Scientist: The target is a glutaredoxin family protein from Austwickia: MSMSVGDRRPRVVLMSIPDCHLCDLAREVVREVAGTAGVGWSECDLTESGAADPAWWDEVPLVLVDDVVVCRLRVDESLLREALAR

The starting antibody Fv, numbered sequentially along each chain, is: VH: QVQLVQSGAEVKKPGSSVKVSCRASGGAFSIDLFSWVRQAPGQGLEWMGGIIPVFGTAHYAQKFQGRVTITADASTSTAYMELSSLRSEDTAVYYCARFVDWYFYPDDDESENTTYWGQGTLVTVSS VL: AIRMTQSPSSVSASVGDRVTITCRASQSIRSFLAWYQQKPGKAPKLLIYSASNLESGVPSRFSGSGSGTDFTLTISSLQPEDFATYYCQQYFSSVQTFGPGTKVDIK

Backbone model:
């Protein structure tokens, strides 16, 4: 039985869309950094969200740590590591 | 666990405004879609508008454009809906709803796609 | 805004009956359609998302089908607890729309 999202609070969230090269790059950085830090992470696909406005697609990828945006579009590994260290 | 708790019932006079709050717990508040849906007595569900907090911009049904303001406060994990220039036909139960569509890593088979609903807030507009 | 219609507006049925409810969108919404159940005095409950995906904990007698503009919710064998009003909802657009609802009454 999978634990619901309400029982699990991710520190790191990647917001993305399919067929997005910058999102693919961001995912690899998030996977590596979160993995090294021993924290879970989650991904939210805006095209599957219940009110995705296509204009928001130009704003992804976004990476949030503890519900705060730390990177937009290009993911900076050092900024992500710094946010996780707090 | 995800919960949505709305502010209590209100009785209002025509011409006034009401602001209903929806406090969210669990999950990542900033990326979920928070919608406001009302239901007049004996009527169907009526979508009013919604917001994804991280983007800060709300979208509204045309019927409510100009009278409704939807906002979100990430510091308190609370969404708000304010309806102005109230009329008797605005008497309804007002619901907040939170749409979630997430995949958890490194376990790819952990995901959640669902809608959570608040308990509803009765707003009665009468003289 | 994308207009949603439902048919029928109401139905009287017996326990064990197969009940079919249709929902039609004024333009293609691909598969971005949800079905909700609402009982009197309660908030709606999600049954189906993405047109055909059954929400966790929802009995398998509920199923959804369709894409584009025409969608169907089926209850294969109606149970007493299925007395409720059923709504479709498109979430293709950032301005969402519910259908008008279908009331299912016990005959």
């Amino acid at each position: 039985m999978s634990m619901s999202v309400g029982d699990r609070r991710p520190r790191v969230v990647l917001m993305s869309i399919p067929d997005c090269h910058l999102c693919d790059l961001a995912r690899e950085v998030v996977r590596e950094v979160a993995g090294t830090a021993g924290v879970g992470w989650s991904e939210c696909d805006l095209t599957e969200s219940g009110a995705a406005d296509p204009a928001w697609w130009d704003e992804v990828p976004l990476v949030l740590v503890d519900d705060v945006v730390v990177c937009r579009l290009r993911v900076d590994e050092s900024l992500l590591r710094e946010a996780l260290a707090r | 666990q995800v919960q949505l708790v709305q502010s209590g019932a209100e009785v209002k006079k025509p011409g006034s405004s009401v602001k209903v709050s929806c406090r969210a717990s669990g999950g990542a508040f900033s990326i979920d879609l928070f919608s406001w849906v009302r239901q007049a007595p004996g009527q169907g569900l009526e979508w009013m508008g919604g917001i994804i907090p991280v983007f800060g911009t709300a979208h509204y049904a045309q019927k409510f454009q100009g009278r409704v303001t939807i906002t979100a406060d990430a510091s308190t994990s609370t969404a708000y809906m304010e309806l102005s220039s109230l009329r008797s036909e605005d008497t309804a139960v007002y619901y907040c709803a939170r749409f979630v569509d997430w995949y958890f890593y490194p376990d790819d088979d952990e995901s959640e796609n669902t809608t959570y609903w608040g308990q509803g807030t009765l707003v009665t507009v009468s003289s | 805004a994308i207009r949603m219609t439902q048919s029928p507006s109401s139905v009287s049925a017996s326990v064990g009956d197969r009940v079919t409810i249709t929902c039609r969108a004024s333009q293609s919404i691909r598969s971005f359609l949800a079905w909700y159940q609402q009982k009197p005095g309660k908030a709606p409950k999600l049954l189906i998302y993405s047109a055909s995906n059954l929400e966790s904990g929802v009995p398998s007698r509920f199923s959804g089908s369709g894409s584009g503009t025409d969608f169907t919710l089926t209850i294969s064998s109606l149970q007493p607890e299925d007395f409720a009003t059923y709504y479709c909802q498109q979430y293709f657009s950032s301005v969402q729309t519910f259908g008008p609802g279908t009331k299912v009454d016990i005959k």

Every structure and binding verdict here comes from computation rather than experiment.

Writing H: and L: for antibody residues and leaving the target's unprefixed, is predicted binding enhanced by H:Trp102Phe + L:Tyr91Arg?

Colleague: No, essentially unaltered, so the start remains the running best. In CDR-H3, the smaller ring trades Pro10 for Val13 and Ser42. L:Arg91 only grazes Gly50, where the tyrosine packed. Gains and losses may cancel.

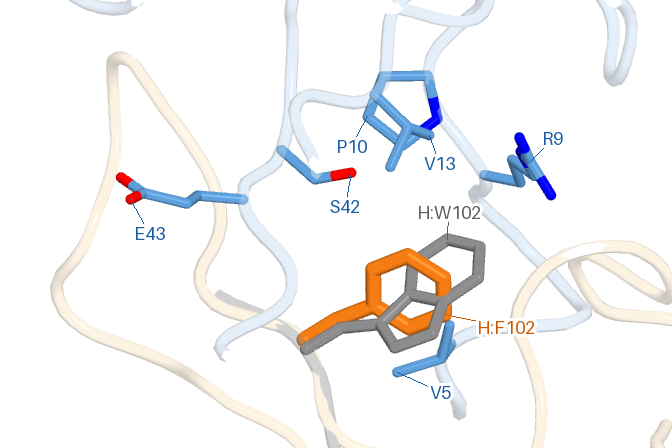
H:Trp102Phe near Pro10, Val13 and Ser42, with the old side chain gray, the new one orange and target residues blue. Dashes in these pictures mark polar contacts in a single prediction; the description keeps to bonds found in a majority of the models.

Scientist: Does H:Phe55Val + L:Phe32His do anything to binding?

Colleague: Yes, it is predicted to weaken it. H:Phe55, in CDR-H2, lies against Met15, Leu46, Trp56, Glu59 and Leu62, while valine reaches only Trp56. L:His32 swaps Glu48 packing for a hydrogen bond to the Thr47 backbone. Uncovering that largely hydrophobic patch is the likelier cost.

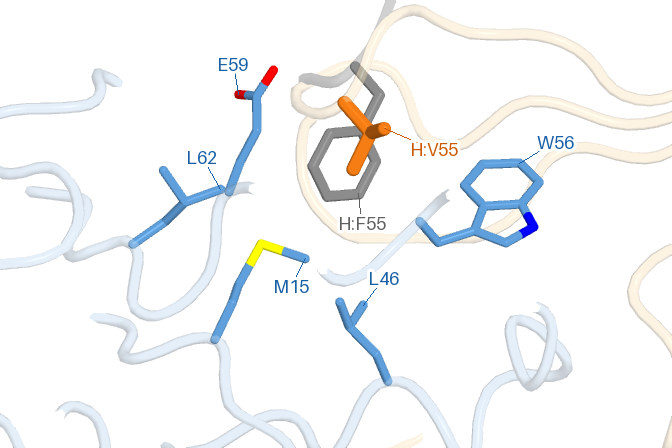
H:Phe55Val with Met15, Leu46, Trp56 and Leu62.

Scientist: Is H:Phe99Asn + H:Phe104Asp an upgrade or a downgrade?

Colleague: A predicted downgrade. H:Asn99 lets go of Ser49 and Gly50. H:Asp104 forms a salt bridge with Arg8 but gives up the ring's packing on Val5, Pro10 and Ser42. The charge pair apparently cannot replace both aromatic surfaces.

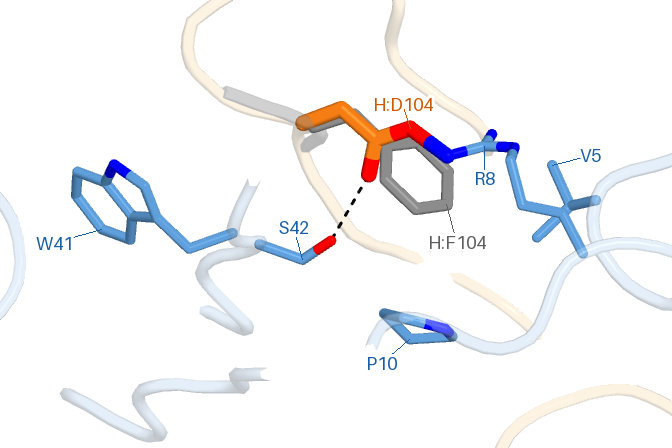
H:Phe104Asp with Val5, Arg8, Pro10 and Ser42.

Scientist: Is binding enhanced by H:Thr115Val + L:Phe32Tyr?

Colleague: No, the prediction is essentially unaltered. Neither residue at H:115 steadily touches the target. In CDR-L1, the ring moves from Glu48 to Thr47 and adds a hydrogen bond there, seemingly an even exchange.

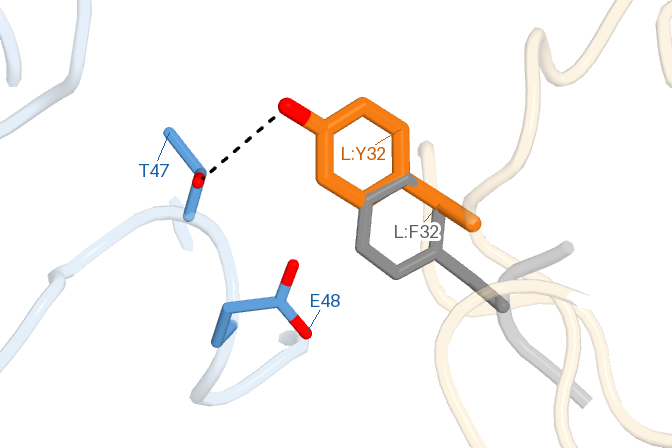
L:Phe32Tyr beside Thr47 and Glu48.

Scientist: Does H:Leu33Lys + L:Tyr91Phe change anything?

Colleague: Yes, it weakens modelled binding. L:Phe91 still rests on Gly50, but H:Lys33 loses the leucine's contact with that glycine and merely brushes Ser49. I suspect the lysine, which brings a charge with no partner, though the pair isn't separated.

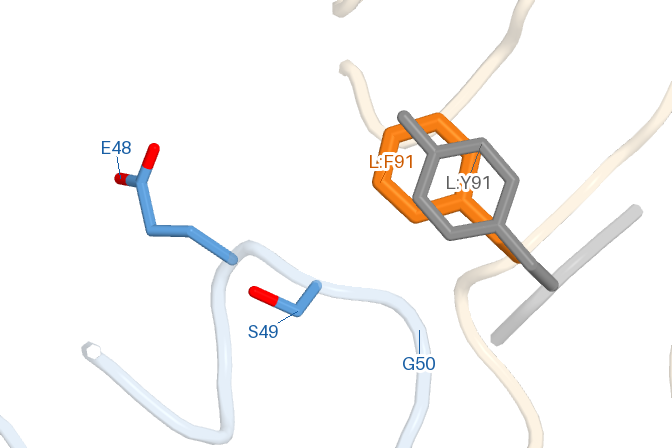
L:Tyr91Phe beside Glu48, Ser49 and Gly50.

Scientist: Upgrade or downgrade for H:Phe55Glu + L:Phe92Met?

Colleague: A large predicted downgrade, with no reliable binding arrangement to inspect. L:Phe92 hardly reached Ala52, whereas H:Phe55 covered the hydrophobic patch. A carboxylate there, close to Glu59, is plausibly the greater problem.

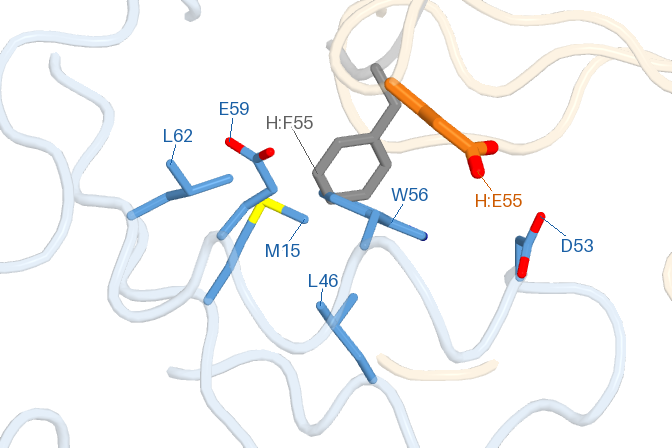
H:Phe55Glu with Met15, Leu46, Glu59 and Leu62.

Scientist: Does H:Phe55Thr + L:Ser94Ala enhance binding?

Colleague: No, it is greatly diminished in the prediction. H:Thr55 touches only Trp57. L:Ala94 packs on Asp53 and Trp56 and makes a backbone hydrogen bond to Asp53, while neighboring contacts shift. Each replacement of H:Phe55 has come with a second mutation, but together they suggest the patch needs a large nonpolar side chain.

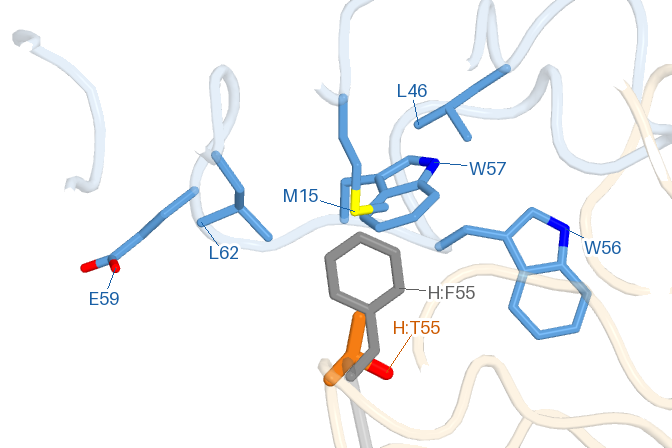
H:Phe55Thr with Met15, Leu46, Trp56 and Trp57.

Scientist: Does H:Ser30Tyr + H:Phe104Asp affect binding?

Colleague: Yes, predicted binding weakens sharply, and the model cannot place the antibody with confidence. H:Ser30, in CDR-H1, had hydrogen-bonded to Asp67 through both backbone and side chain. Tyrosine may be too bulky there, but the ring at H:104 is gone too.

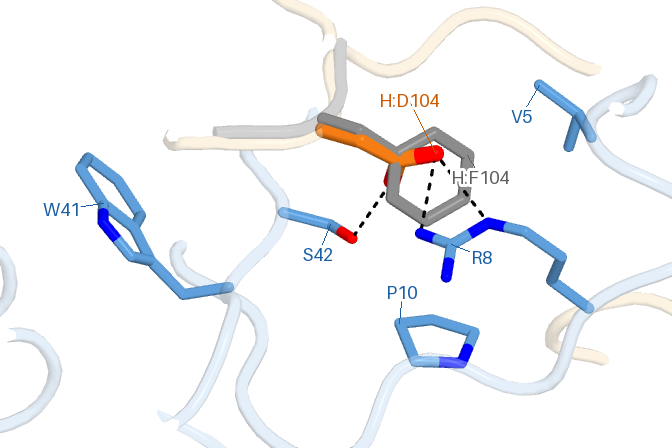
H:Phe104Asp near Arg8, Pro10 and Trp41.

Scientist: Which way does H:Asp101Ser + H:Tyr103Pro go?

Colleague: It's a large predicted downgrade. H:Ser101 removes a negative charge near Glu48 and packs on Ser49, which looks harmless. Proline, however, has no backbone NH to donate. The backbone bond from H:103 to Glu43 disappears, as does that from H:Tyr105 to Trp41, suggesting CDR-H3 peels off the target's strand.

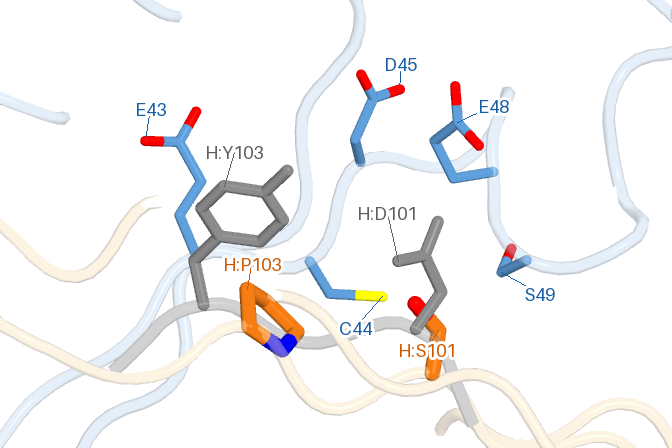
H:Asp101Ser + H:Tyr103Pro beside Glu43, Glu48 and Ser49.

Scientist: Is binding enhanced by H:Ser30Arg alone?

Colleague: No, the model has it diminished. Arginine might seem a natural partner for Asp67, but it forms no salt bridge. It packs there and keeps only the hydrogen bond to Asp67's backbone. Serine's close fit appears to matter more than opposite charge.

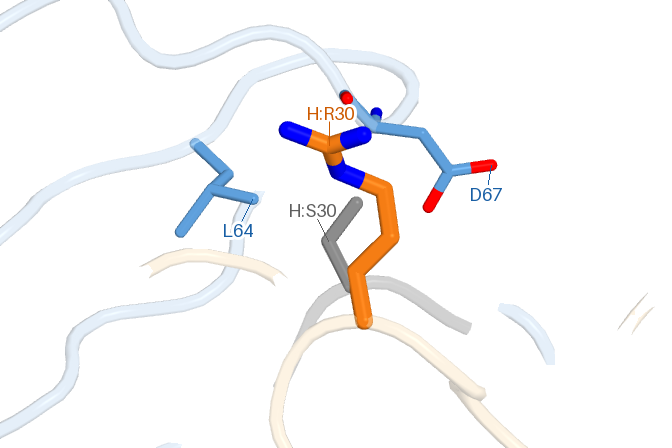
H:Ser30Arg beside Leu64 and Asp67.

Scientist: Does H:Tyr105Val + L:Phe32Leu do anything at all?

Colleague: Not really, it's predicted to be neutral. H:Val105 still packs on Trp41, but CDR-H3 loses its hydrogen bonds to Trp41 and Glu43, and L:Leu32 scarcely reaches Glu48. New CDR-H1 contacts with Arg9, including a salt bridge from H:Asp32, may compensate.

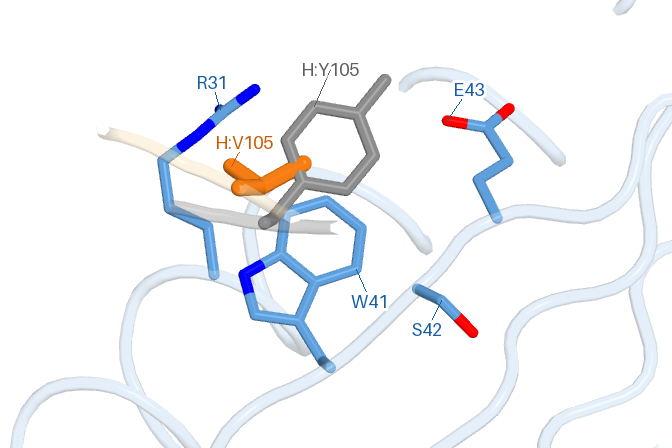
H:Tyr105Val beside Trp41, Ser42 and Glu43.

Scientist: Is H:Ile31Val + H:Asp101Ser an upgrade or a downgrade?

Colleague: A predicted upgrade, and this mutant becomes the running best. H:Val31 keeps the isoleucine's contacts with Val13, Met15, Cys44 and Leu64. H:Ser101 packs on Glu48 and Ser49, and L:Ser94 gains a hydrogen bond to Asp53. Relief of repulsion from Glu48 is a plausible cause, though not isolated. It also points to proline as the trouble in the earlier pairing.

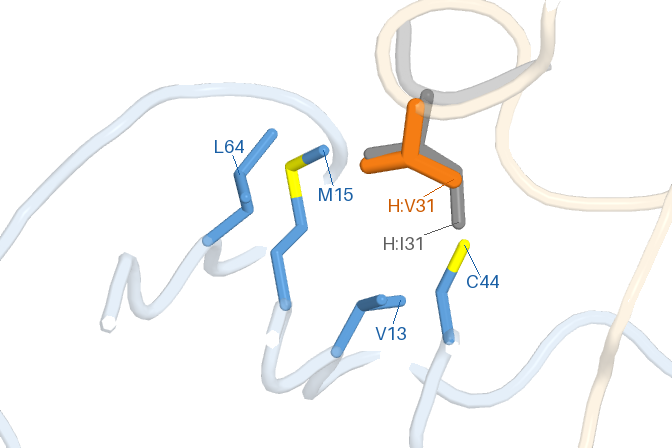
H:Ile31Val against Val13, Met15, Cys44 and Leu64.

Scientist: On that background, does H:Tyr103Arg enhance binding?

Colleague: Yes, predicted binding is enhanced, and the mutation carries forward. Unlike proline, arginine preserves the backbone bond to Glu43. It loses a hydrogen bond the tyrosine made to Glu48, so direct contacts don't explain the gain. Positive charge may suit the neighborhood of Glu43, Asp45 and Glu48.

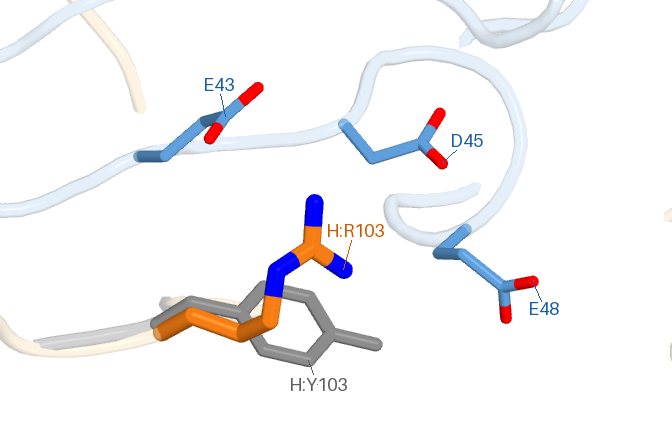
H:Tyr103Arg near Glu43, Asp45 and Glu48.

Scientist: Does H:Phe104Tyr + L:Ser31Tyr make a difference?

Colleague: Yes, it strengthens computed binding, and both mutations join the running best. H:Tyr104 keeps a ring on Pro10 and Ser42 but leaves Val5 and Arg8. L:31 has no steady contact before or after. Elsewhere, H:Phe55 shifts from Trp56 and Glu59 to Trp57 and Asp58, and framework H:Trp47 meets Trp56. That resettling may help, but neither mutation can be singled out.

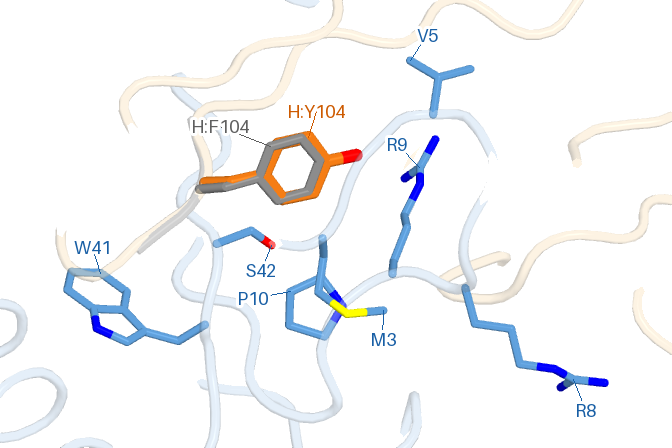
H:Phe104Tyr with Val5, Arg8, Pro10 and Ser42.

Scientist: Is H:Ser30Thr an upgrade or a downgrade?

Colleague: A large predicted downgrade. Threonine still hydrogen-bonds to Asp67, but the bond from its own backbone is lost. Farther off, H:Leu33 and H:Trp47 release Trp56. The extra methyl may crowd a tight site, consistent with tyrosine and arginine also faring poorly.

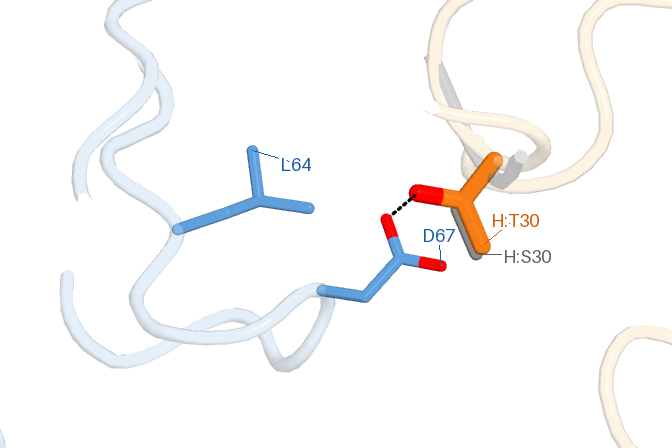
H:Ser30Thr beside Leu64 and Asp67.

Scientist: Is binding enhanced by H:Asp32Ser?

Colleague: No, it is predicted to be diminished. In the running best, H:Asp32 forms a salt bridge with Arg9. Short, uncharged serine makes no lasting contact, so the missing bridge probably explains the drop.

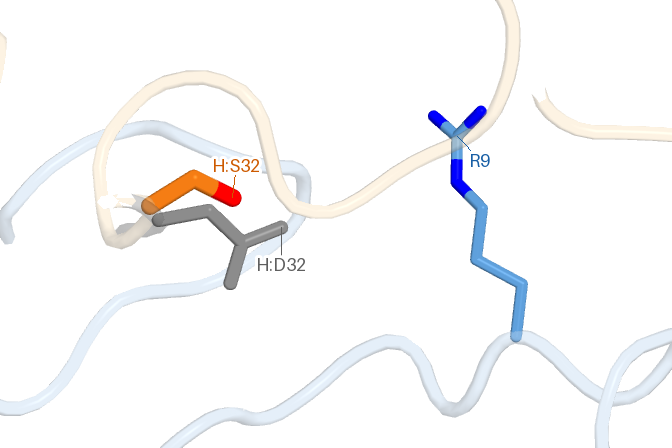
H:Asp32Ser beside Arg9.

Scientist: Does H:Asp32Glu + H:Ser101Gln do anything to binding?

Colleague: Yes, it weakens it in the model. Glutamate keeps the charge yet loses Arg9, suggesting length matters too. H:Gln101 still packs on Glu48 but trades serine's hydrogen bond to that backbone for one from its own backbone to Ser49. H:Leu33 and H:Trp47 again leave Trp56. Either mutation could contribute.

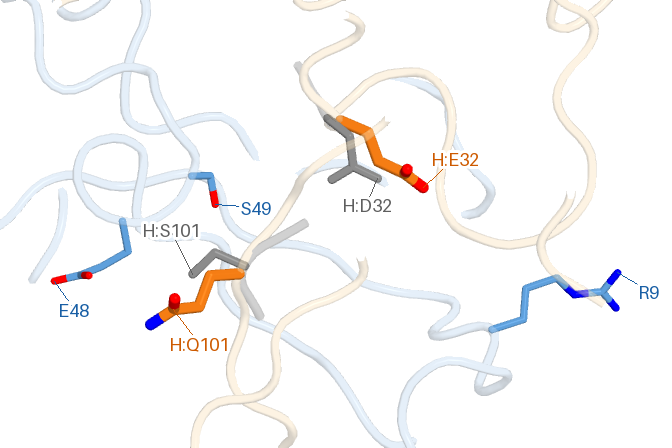
H:Asp32Glu + H:Ser101Gln with Arg9, Glu48 and Ser49.

Scientist: Which design is best overall?

Colleague: The one carrying H:Ile31Val + H:Asp101Ser + H:Tyr103Arg + H:Phe104Tyr + L:Ser31Tyr. It is predicted to bind far better than the start, with a confidently modelled interface.

Its sequence is: VH: QVQLVQSGAEVKKPGSSVKVSCRASGGAFSVDLFSWVRQAPGQGLEWMGGIIPVFGTAHYAQKFQGRVTITADASTSTAYMELSSLRSEDTAVYYCARFVSWRYYPDDDESENTTYWGQGTLVTVSS VL: AIRMTQSPSSVSASVGDRVTITCRASQSIRYFLAWYQQKPGKAPKLLIYSASNLESGVPSRFSGSGSGTDFTLTISSLQPEDFATYYCQQYFSSVQTFGPGTKVDIK

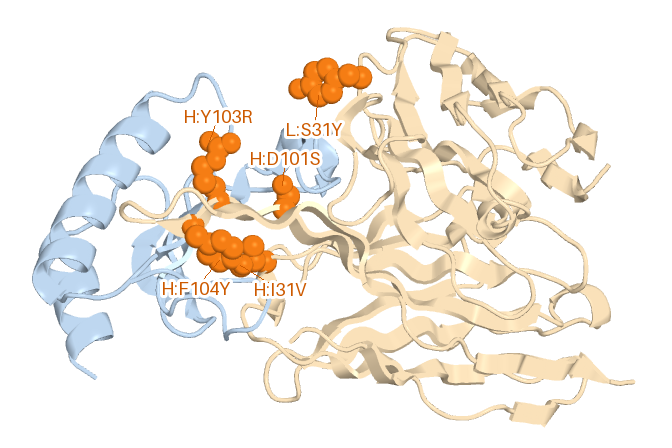
The final complex, with the target pale blue, the antibody pale orange and side chains that differ from the start as orange spheres.

Scientist: So what does this target want from a binder?

Colleague: The predictions favor nonpolar cover around Met15 and Leu62, with a large ring at H:55 and a compact aliphatic residue at H:31. They favor keeping H:Leu33 and H:Phe99 against Gly50, and an aromatic H:104 on Pro10. CDR-H3 does well with its backbone paired to Trp41 and Glu43, a small neutral H:101 beside Glu48, and arginine at H:103. In CDR-H1, precise fit seems to count: serine at H:30 for Asp67 and aspartate at H:32 for Arg9.

L:32 appears more forgiving. The predictions argue against enlarging H:30, shrinking H:55, putting proline at H:103, or replacing hydrophobic packing with charge, though several of those warnings rest on paired mutations.